Engineer: A binder for this DUF3175 domain-containing protein has to cover a helical face where aromatic and aliphatic side chains lie beside an asparagine and an arginine, with the N-terminal loop nearby. It must bury the nonpolar surface without stranding the polar groups.

The target is: MDLEPGVFIGTDPRKIALSLKHSADSSYRCKAGPFVSAMAMLNFYINRAGKHLSVQQREILEKAKDELRKLYGK

The starting nanobody is: QVQLQESGGGLVQAGGSLRLSCAASGSISSNYDMGWYRQAPGKEREFVATITSGGSTNYADSVKGRFTISRDNAKNTVYLQMNSLKPEDTAVYYCAVKDYTDSTGLSASLYWGQGTQVTVSS

What holds them together?

Analyst: Both the structures and the binding outcomes are computed, not measured, and numbering runs sequentially along each chain. The binder's Asp33, Tyr37, Thr50, Ala96, Lys98 and Leu110 surround target Phe44. CDR2 hydrogen-bonds to target Asn47, binder Asp33 forms a salt bridge with target Arg48, and CDR3 runs along the target's first few residues. This design is our initial reference.

Engineer: What does N58Y do in CDR2?

Analyst: Predicted binding is far weaker. Binder Asn58 rests against target Asn47 and shares a backbone hydrogen bond with it, while the tyrosine variant has no reliable pose. A large ring may not fit this polar edge.

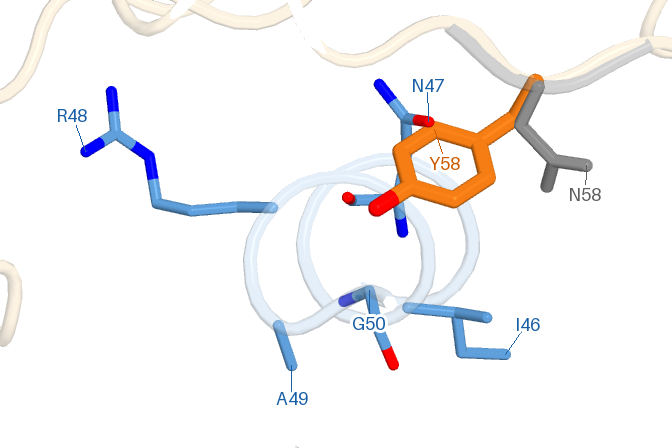
N58Y overlaid on the reference pose near target Asn47 and Arg48, with the old side chain gray, the new one orange and target residues blue. These views use one predicted model apiece and draw its polar contacts as dashes; the discussion ignores those that don't recur across predictions.

Engineer: And D33E+G35F+I51K?

Analyst: It scores far below the reference, and its placement is uncertain. Binder Asp33 touches target Phe44 and pairs with Arg48, whereas binder Gly35 and Ile51 only graze the target. Glutamate keeps the charge but lengthens the reach, phenylalanine adds bulk, and lysine charges a nonpolar position. Any could be responsible.

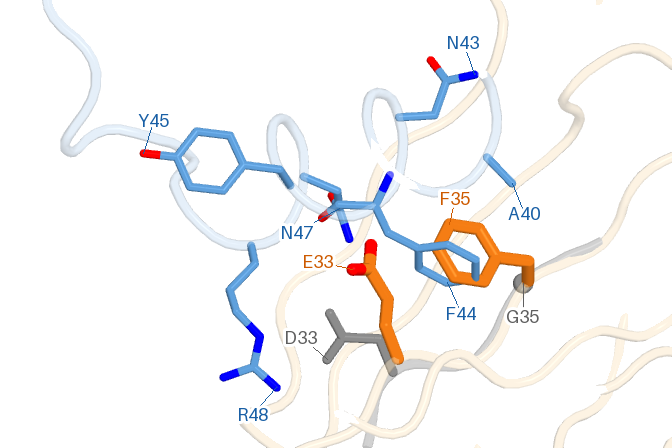
D33E and G35F overlaid on the reference pose near target Phe44, Asn47 and Arg48.

Engineer: How does N31Q+D33W+L106M fare?

Analyst: The calculation strongly disfavors it and settles on no clear complex. In the reference, binder Asn31 and Asp33 both engage target Arg48, and binder Leu106 lies against target Pro5. Tryptophan cannot make the salt bridge, a plausible cost, though it is not tested separately.

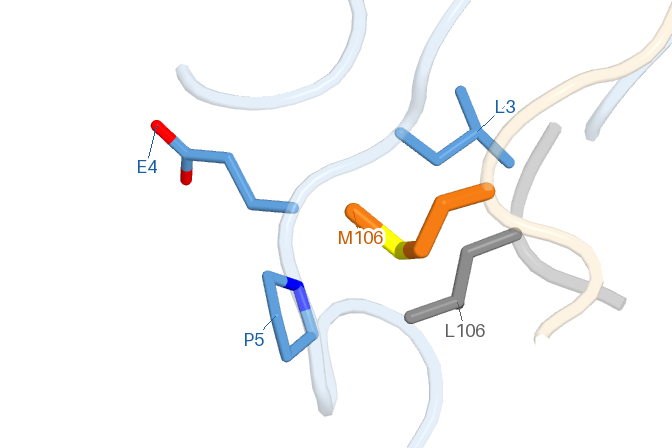
L106M overlaid on the reference pose beside target Leu3, Glu4 and Pro5.

Engineer: What about N58W?

Analyst: This is predicted to be severely damaging, again without a trustworthy pose. Two different aromatics have now each displaced the binder's asparagine with the same result, suggesting that the contact with target Asn47 suits a compact polar residue.

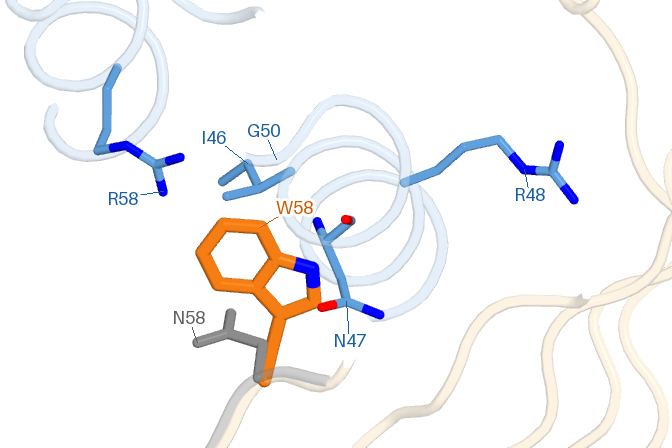
N58W overlaid on the reference pose near target Ile46, Asn47 and Arg48.

Engineer: Next is D33R+S53T+L106F.

Analyst: Predicted binding is greatly reduced, and the new contacts cannot be read. Replacing binder Asp33 with arginine would put like charges together at target Arg48. That is a reasonable suspect, but the mutations at binder Ser53, which skims Arg48, and Leu106, beside the target's N-terminal loop, remain entangled with it.

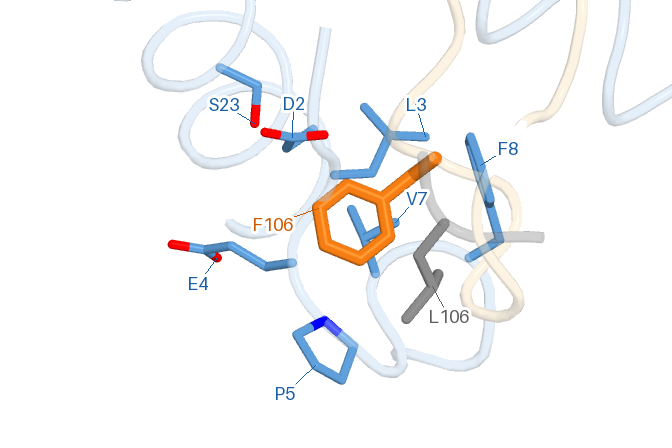
L106F overlaid on the reference pose near target Leu3, Pro5 and Phe8.

Engineer: What happens with S56L+L110F?

Analyst: The pair scores below the reference. Binder Ser56 shares a backbone hydrogen bond with target Asn47, and binder Leu110 sits against target Ser37 and Phe44. Both side chains grow, and without a dependable pose neither can be singled out.

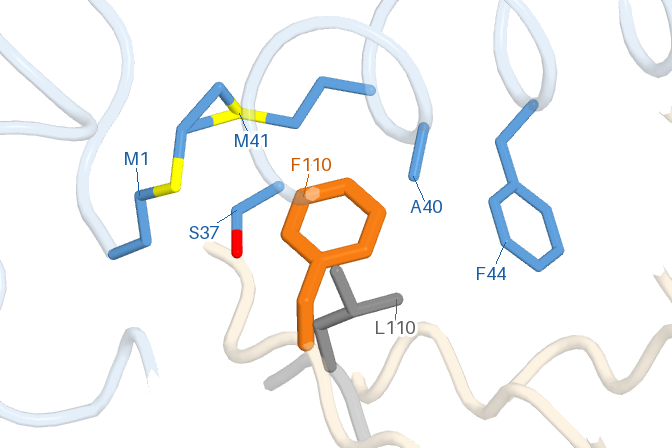
L110F among target Met1, Ser37, Ala40, Met41 and Phe44.

Engineer: And K98R+L106I, both in CDR3?

Analyst: Predicted binding is much weaker, with the binder's position left in doubt. Binder Lys98 lies on target Met41 and Phe44, presumably using its hydrocarbon stem, so a broad guanidinium group could be awkward there. Isoleucine also branches close to the backbone, where binder Leu106 bonds to target Leu3.

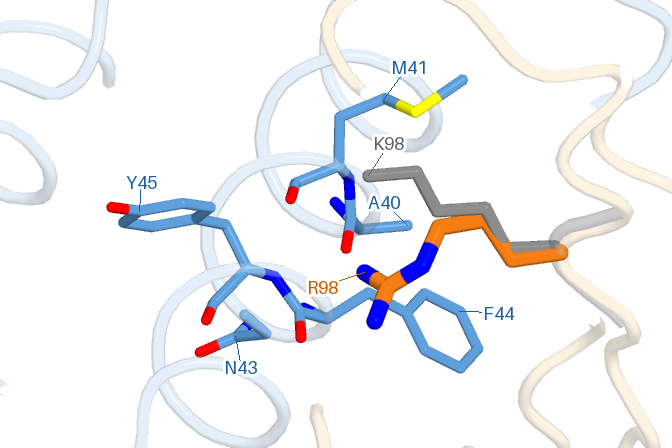
K98R overlaid on the reference pose near target Met41, Phe44 and Tyr45.

Engineer: How about S107V+L110I?

Analyst: It is heavily disfavored by the calculation, and no credible arrangement emerges. Valine lacks the hydroxyl with which binder Ser107 can bond to target Asp2. Isoleucine reshapes the side chain that meets target Ser37 and Phe44. Either might unsettle CDR3.

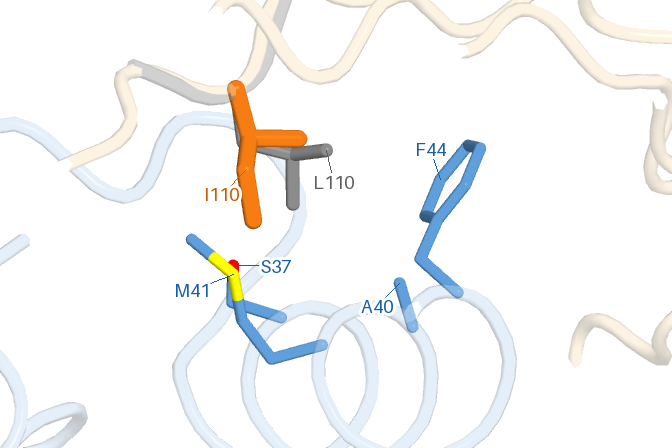
L110I overlaid on the reference pose near target Ser37, Ala40, Met41 and Phe44.

Engineer: What does I51D do alone?

Analyst: It scores far below the reference and cannot be placed reliably. Binder Ile51 hardly reaches target Asn47, so contacts do not explain this. That position usually faces a nanobody's core, where a charge could disturb the support for CDR2.

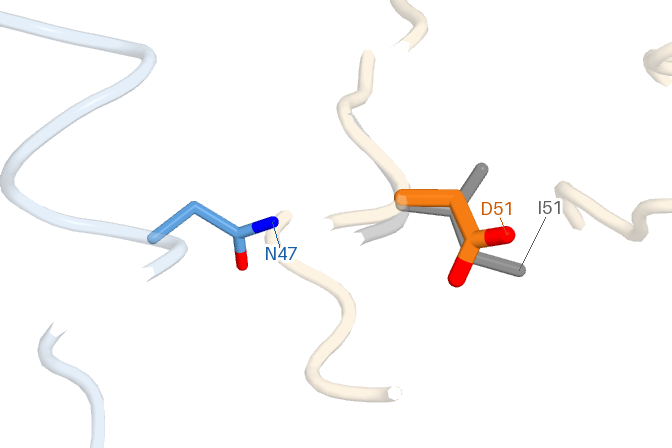
I51D overlaid on the reference pose near target Asn47.

Engineer: And D33L?

Analyst: Predicted binding drops to a far weaker level, with no well-defined complex. Leucine could in principle cover target Phe44, but it cannot pair with target Arg48. This isolates the binder's position 33, and I infer that its short acidic side chain matters.

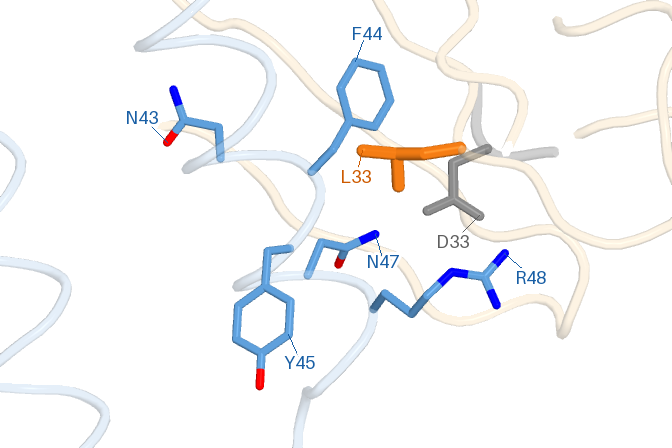
D33L overlaid on the reference pose near target Phe44, Asn47 and Arg48.

Engineer: What about T50N+T52Y+S107R?

Analyst: The combination is predicted to be very damaging, and its geometry is unresolved. Binder Thr50 touches target Phe44 and bonds to Asn47, binder Thr52 meets Asn47 and Arg48, and binder Ser107 bonds to target Asp2. Larger replacements might crowd either end of the site.

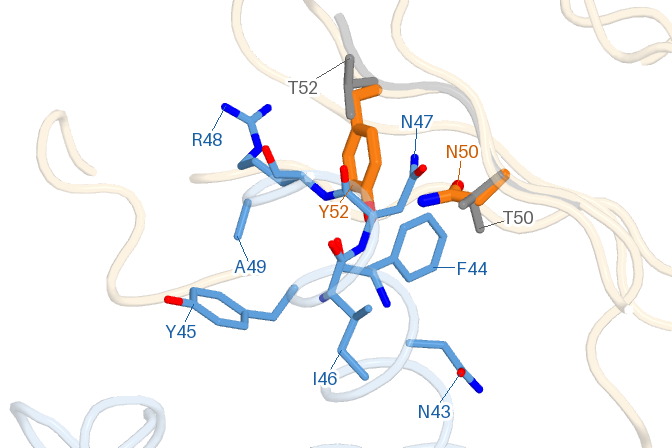
T52Y and T50N overlaid on the reference pose near target Phe44, Asn47 and Arg48.

Engineer: What does A108G do in CDR3?

Analyst: Predicted binding is stronger, and this variant becomes the reference. Binder Ala108 has a backbone hydrogen bond to target Met1, which the glycine only brushes. Binder Leu106 gains packing on target Leu3, while binder Tyr37 loses target Phe44. Glycine's backbone freedom may let the loop settle better, although the contacts show no obvious net gain.

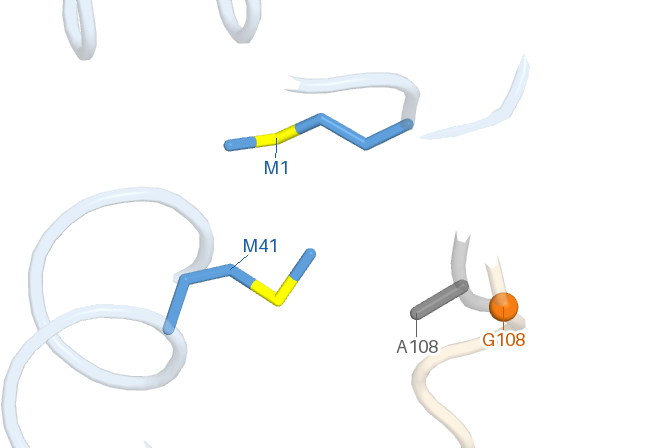
A108G beside target Met1 and Met41.

Engineer: From there, how does Y100F+S107T+L110F compare?

Analyst: It scores below the new reference. Binder Phe100 gives up tyrosine's hydrogen bond to target Arg48 but reaches Phe44, and binder Phe110 adds target Met41. Binder Thr107 no longer bonds to target Asp2, and binder Leu106 loses its backbone bond to target Leu3. Binder Glu44 also switches salt bridges, from target Arg69 to Lys74. The looser hold on the N-terminal loop may outweigh the added packing.

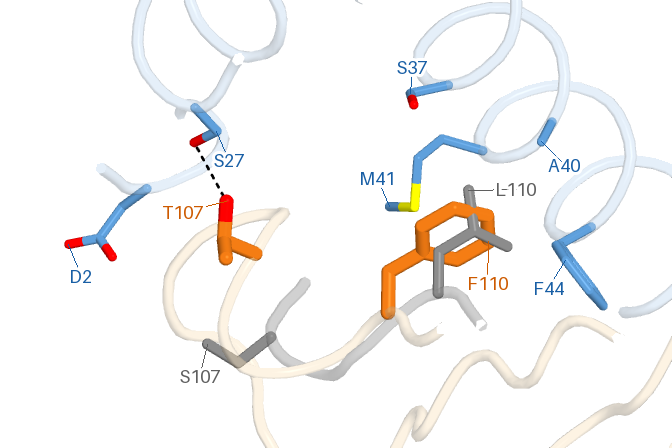
L110F and S107T with target Asp2, Ser27, Met41 and Phe44.

Engineer: And N31Q+T50P+T57S?

Analyst: Predicted binding is essentially unchanged, so the reference stays. Binder Gln31 still bonds to target Arg48, and binder Ser57 remains peripheral. Binder Pro50 keeps the packing on target Phe44 and Asn47 without threonine's hydrogen bond. Elsewhere, binder Tyr37 regains Phe44, while binder Thr52 loses Asn47 and Tyr100 loses its bond to Arg48. Those polar links appear dispensable in this combination.

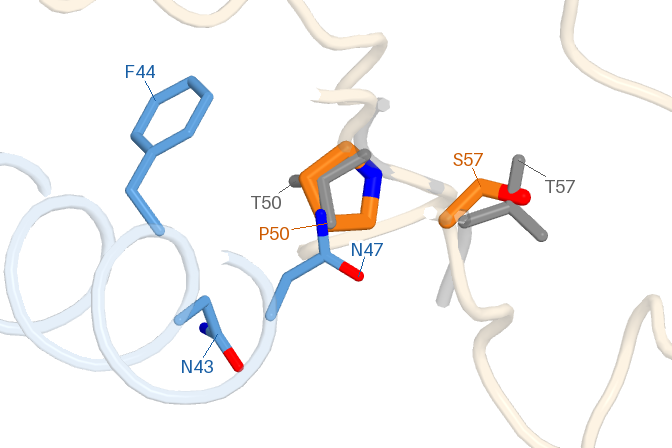
T50P and T57S near target Asn43, Phe44 and Asn47.

Engineer: What about Y100F+L106F?

Analyst: The calculation favors it, and both mutations enter the reference. Binder Phe100 again trades the hydrogen bond to target Arg48 for contact with Phe44, while still lying against the arginine. Binder Phe106 leaves target Leu3, backbone bond included, and spreads over Pro5, Gly6 and Phe8. Binder Tyr37 recovers target Phe44, and Thr52 loses target Asn47. Broader nonpolar coverage plausibly pays for the lost bonds. Each mutation also occurs in a lower-scoring variant, so context matters.

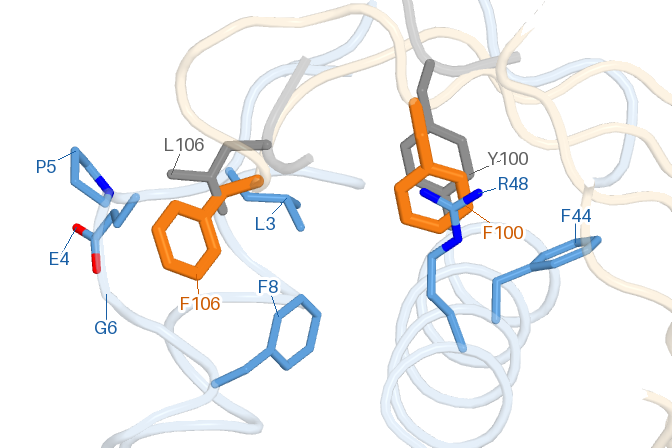
L106F and Y100F with target Pro5, Gly6, Phe8, Phe44 and Arg48.

Engineer: What does M34A do in CDR1?

Analyst: Predicted binding is reduced. Methionine and alanine both make only marginal contact with target Phe44, but binder Tyr37 loses its packing on that ring. Position 34 normally points into the nanobody, so the effect is probably indirect.

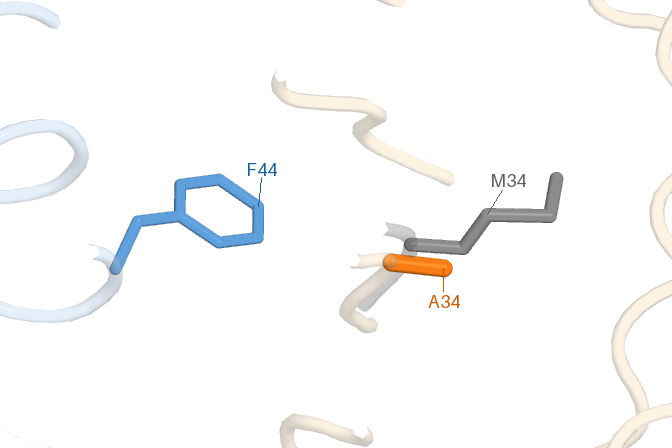
M34A near target Phe44.

Engineer: And M34A+K98M+L110F?

Analyst: This is predicted to be advantageous, and all three mutations are carried forward. Binder Met98 keeps lysine's contacts with target Met41 and Phe44 and adds Leu3, offering a flexible chain with no charge to bury. Binder Phe110 retains target Ser37, Ala40, Met41 and Phe44, and gains both packing and a backbone hydrogen bond with Met1. Binder Ala34 stays marginal, Tyr37 again loses target Phe44, and Glu44 gains a salt bridge to target Lys74. Since M34A alone scores lower, the benefit probably involves the CDR3 pair, but their shares are unknown.

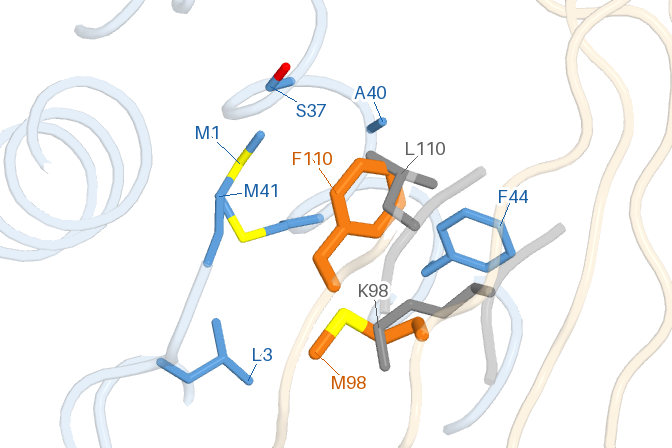
L110F and K98M with target Met1, Leu3, Ser37, Ala40, Met41 and Phe44.

Engineer: How does N31D fare?

Analyst: It is predicted to be tolerated, with no clear gain, and is not kept. Binder Asp31 preserves asparagine's backbone hydrogen bond with target Arg48 and adds a salt bridge, but binder Ser103 loses its own bond to that arginine. The exchange may simply cancel out.

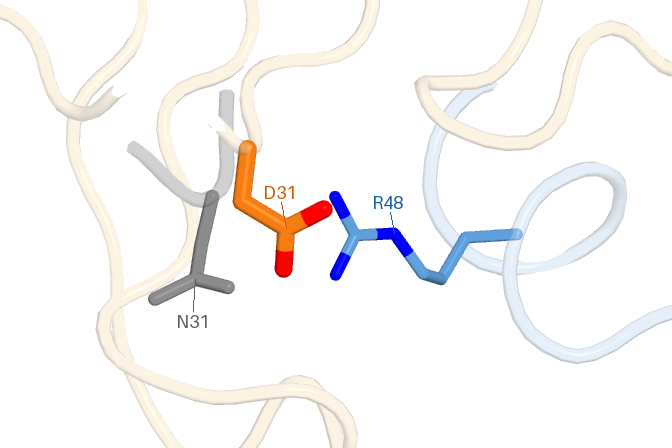
N31D beside target Arg48.

Engineer: Which design is best overall?

Analyst: The one carrying M34A+K98M+Y100F+L106F+A108G+L110F. Its predicted binding is far stronger than the starting design's, and its interface is modelled with confidence.

Its sequence is: QVQLQESGGGLVQAGGSLRLSCAASGSISSNYDAGWYRQAPGKEREFVATITSGGSTNYADSVKGRFTISRDNAKNTVYLQMNSLKPEDTAVYYCAVMDFTDSTGFSGSFYWGQGTQVTVSS

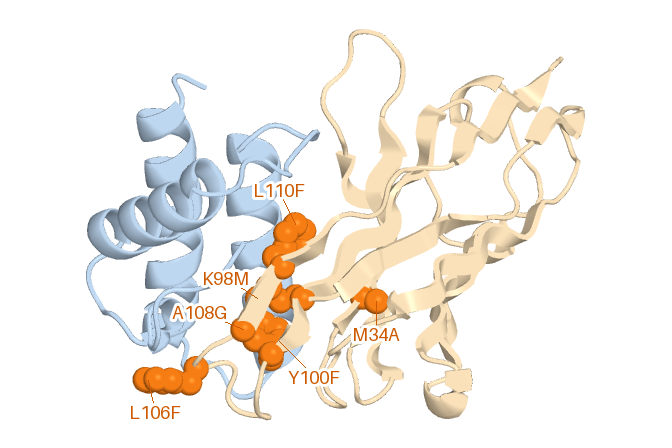
The whole final complex, with the target pale blue, the binder pale orange and the mutated side chains as orange spheres.

Engineer: So what does this target want from a binder?

Analyst: The predictions favor nonpolar coverage running from target Met41 and Phe44 to the N-terminal loop. In the best design, binder Met98 and Phe110 link those regions, Phe100 lies against target Leu3, Tyr45 and Arg48, and Phe106 covers Pro5 and Gly6. These residues arrive in combinations, so they are best treated as a set. Glycine at binder position 108 is favored by itself, and ultimately makes a backbone bond to target Leu3. Framework residues Tyr37, Arg45 and Trp112 complete the cover around target Ala32, Val36 and Ala40.

At the polar edge, the predictions favor keeping Asp33 opposite target Arg48 and the compact Asn58 in CDR2, while a second acid at position 31 adds no evident benefit. They argue against aromatics at binder position 58, a charge in place of Ile51, and shrinking Met34 on its own. More tentatively, they favor leaving Ser107 alone, since every variant that replaces it scores lower, though always alongside other mutations.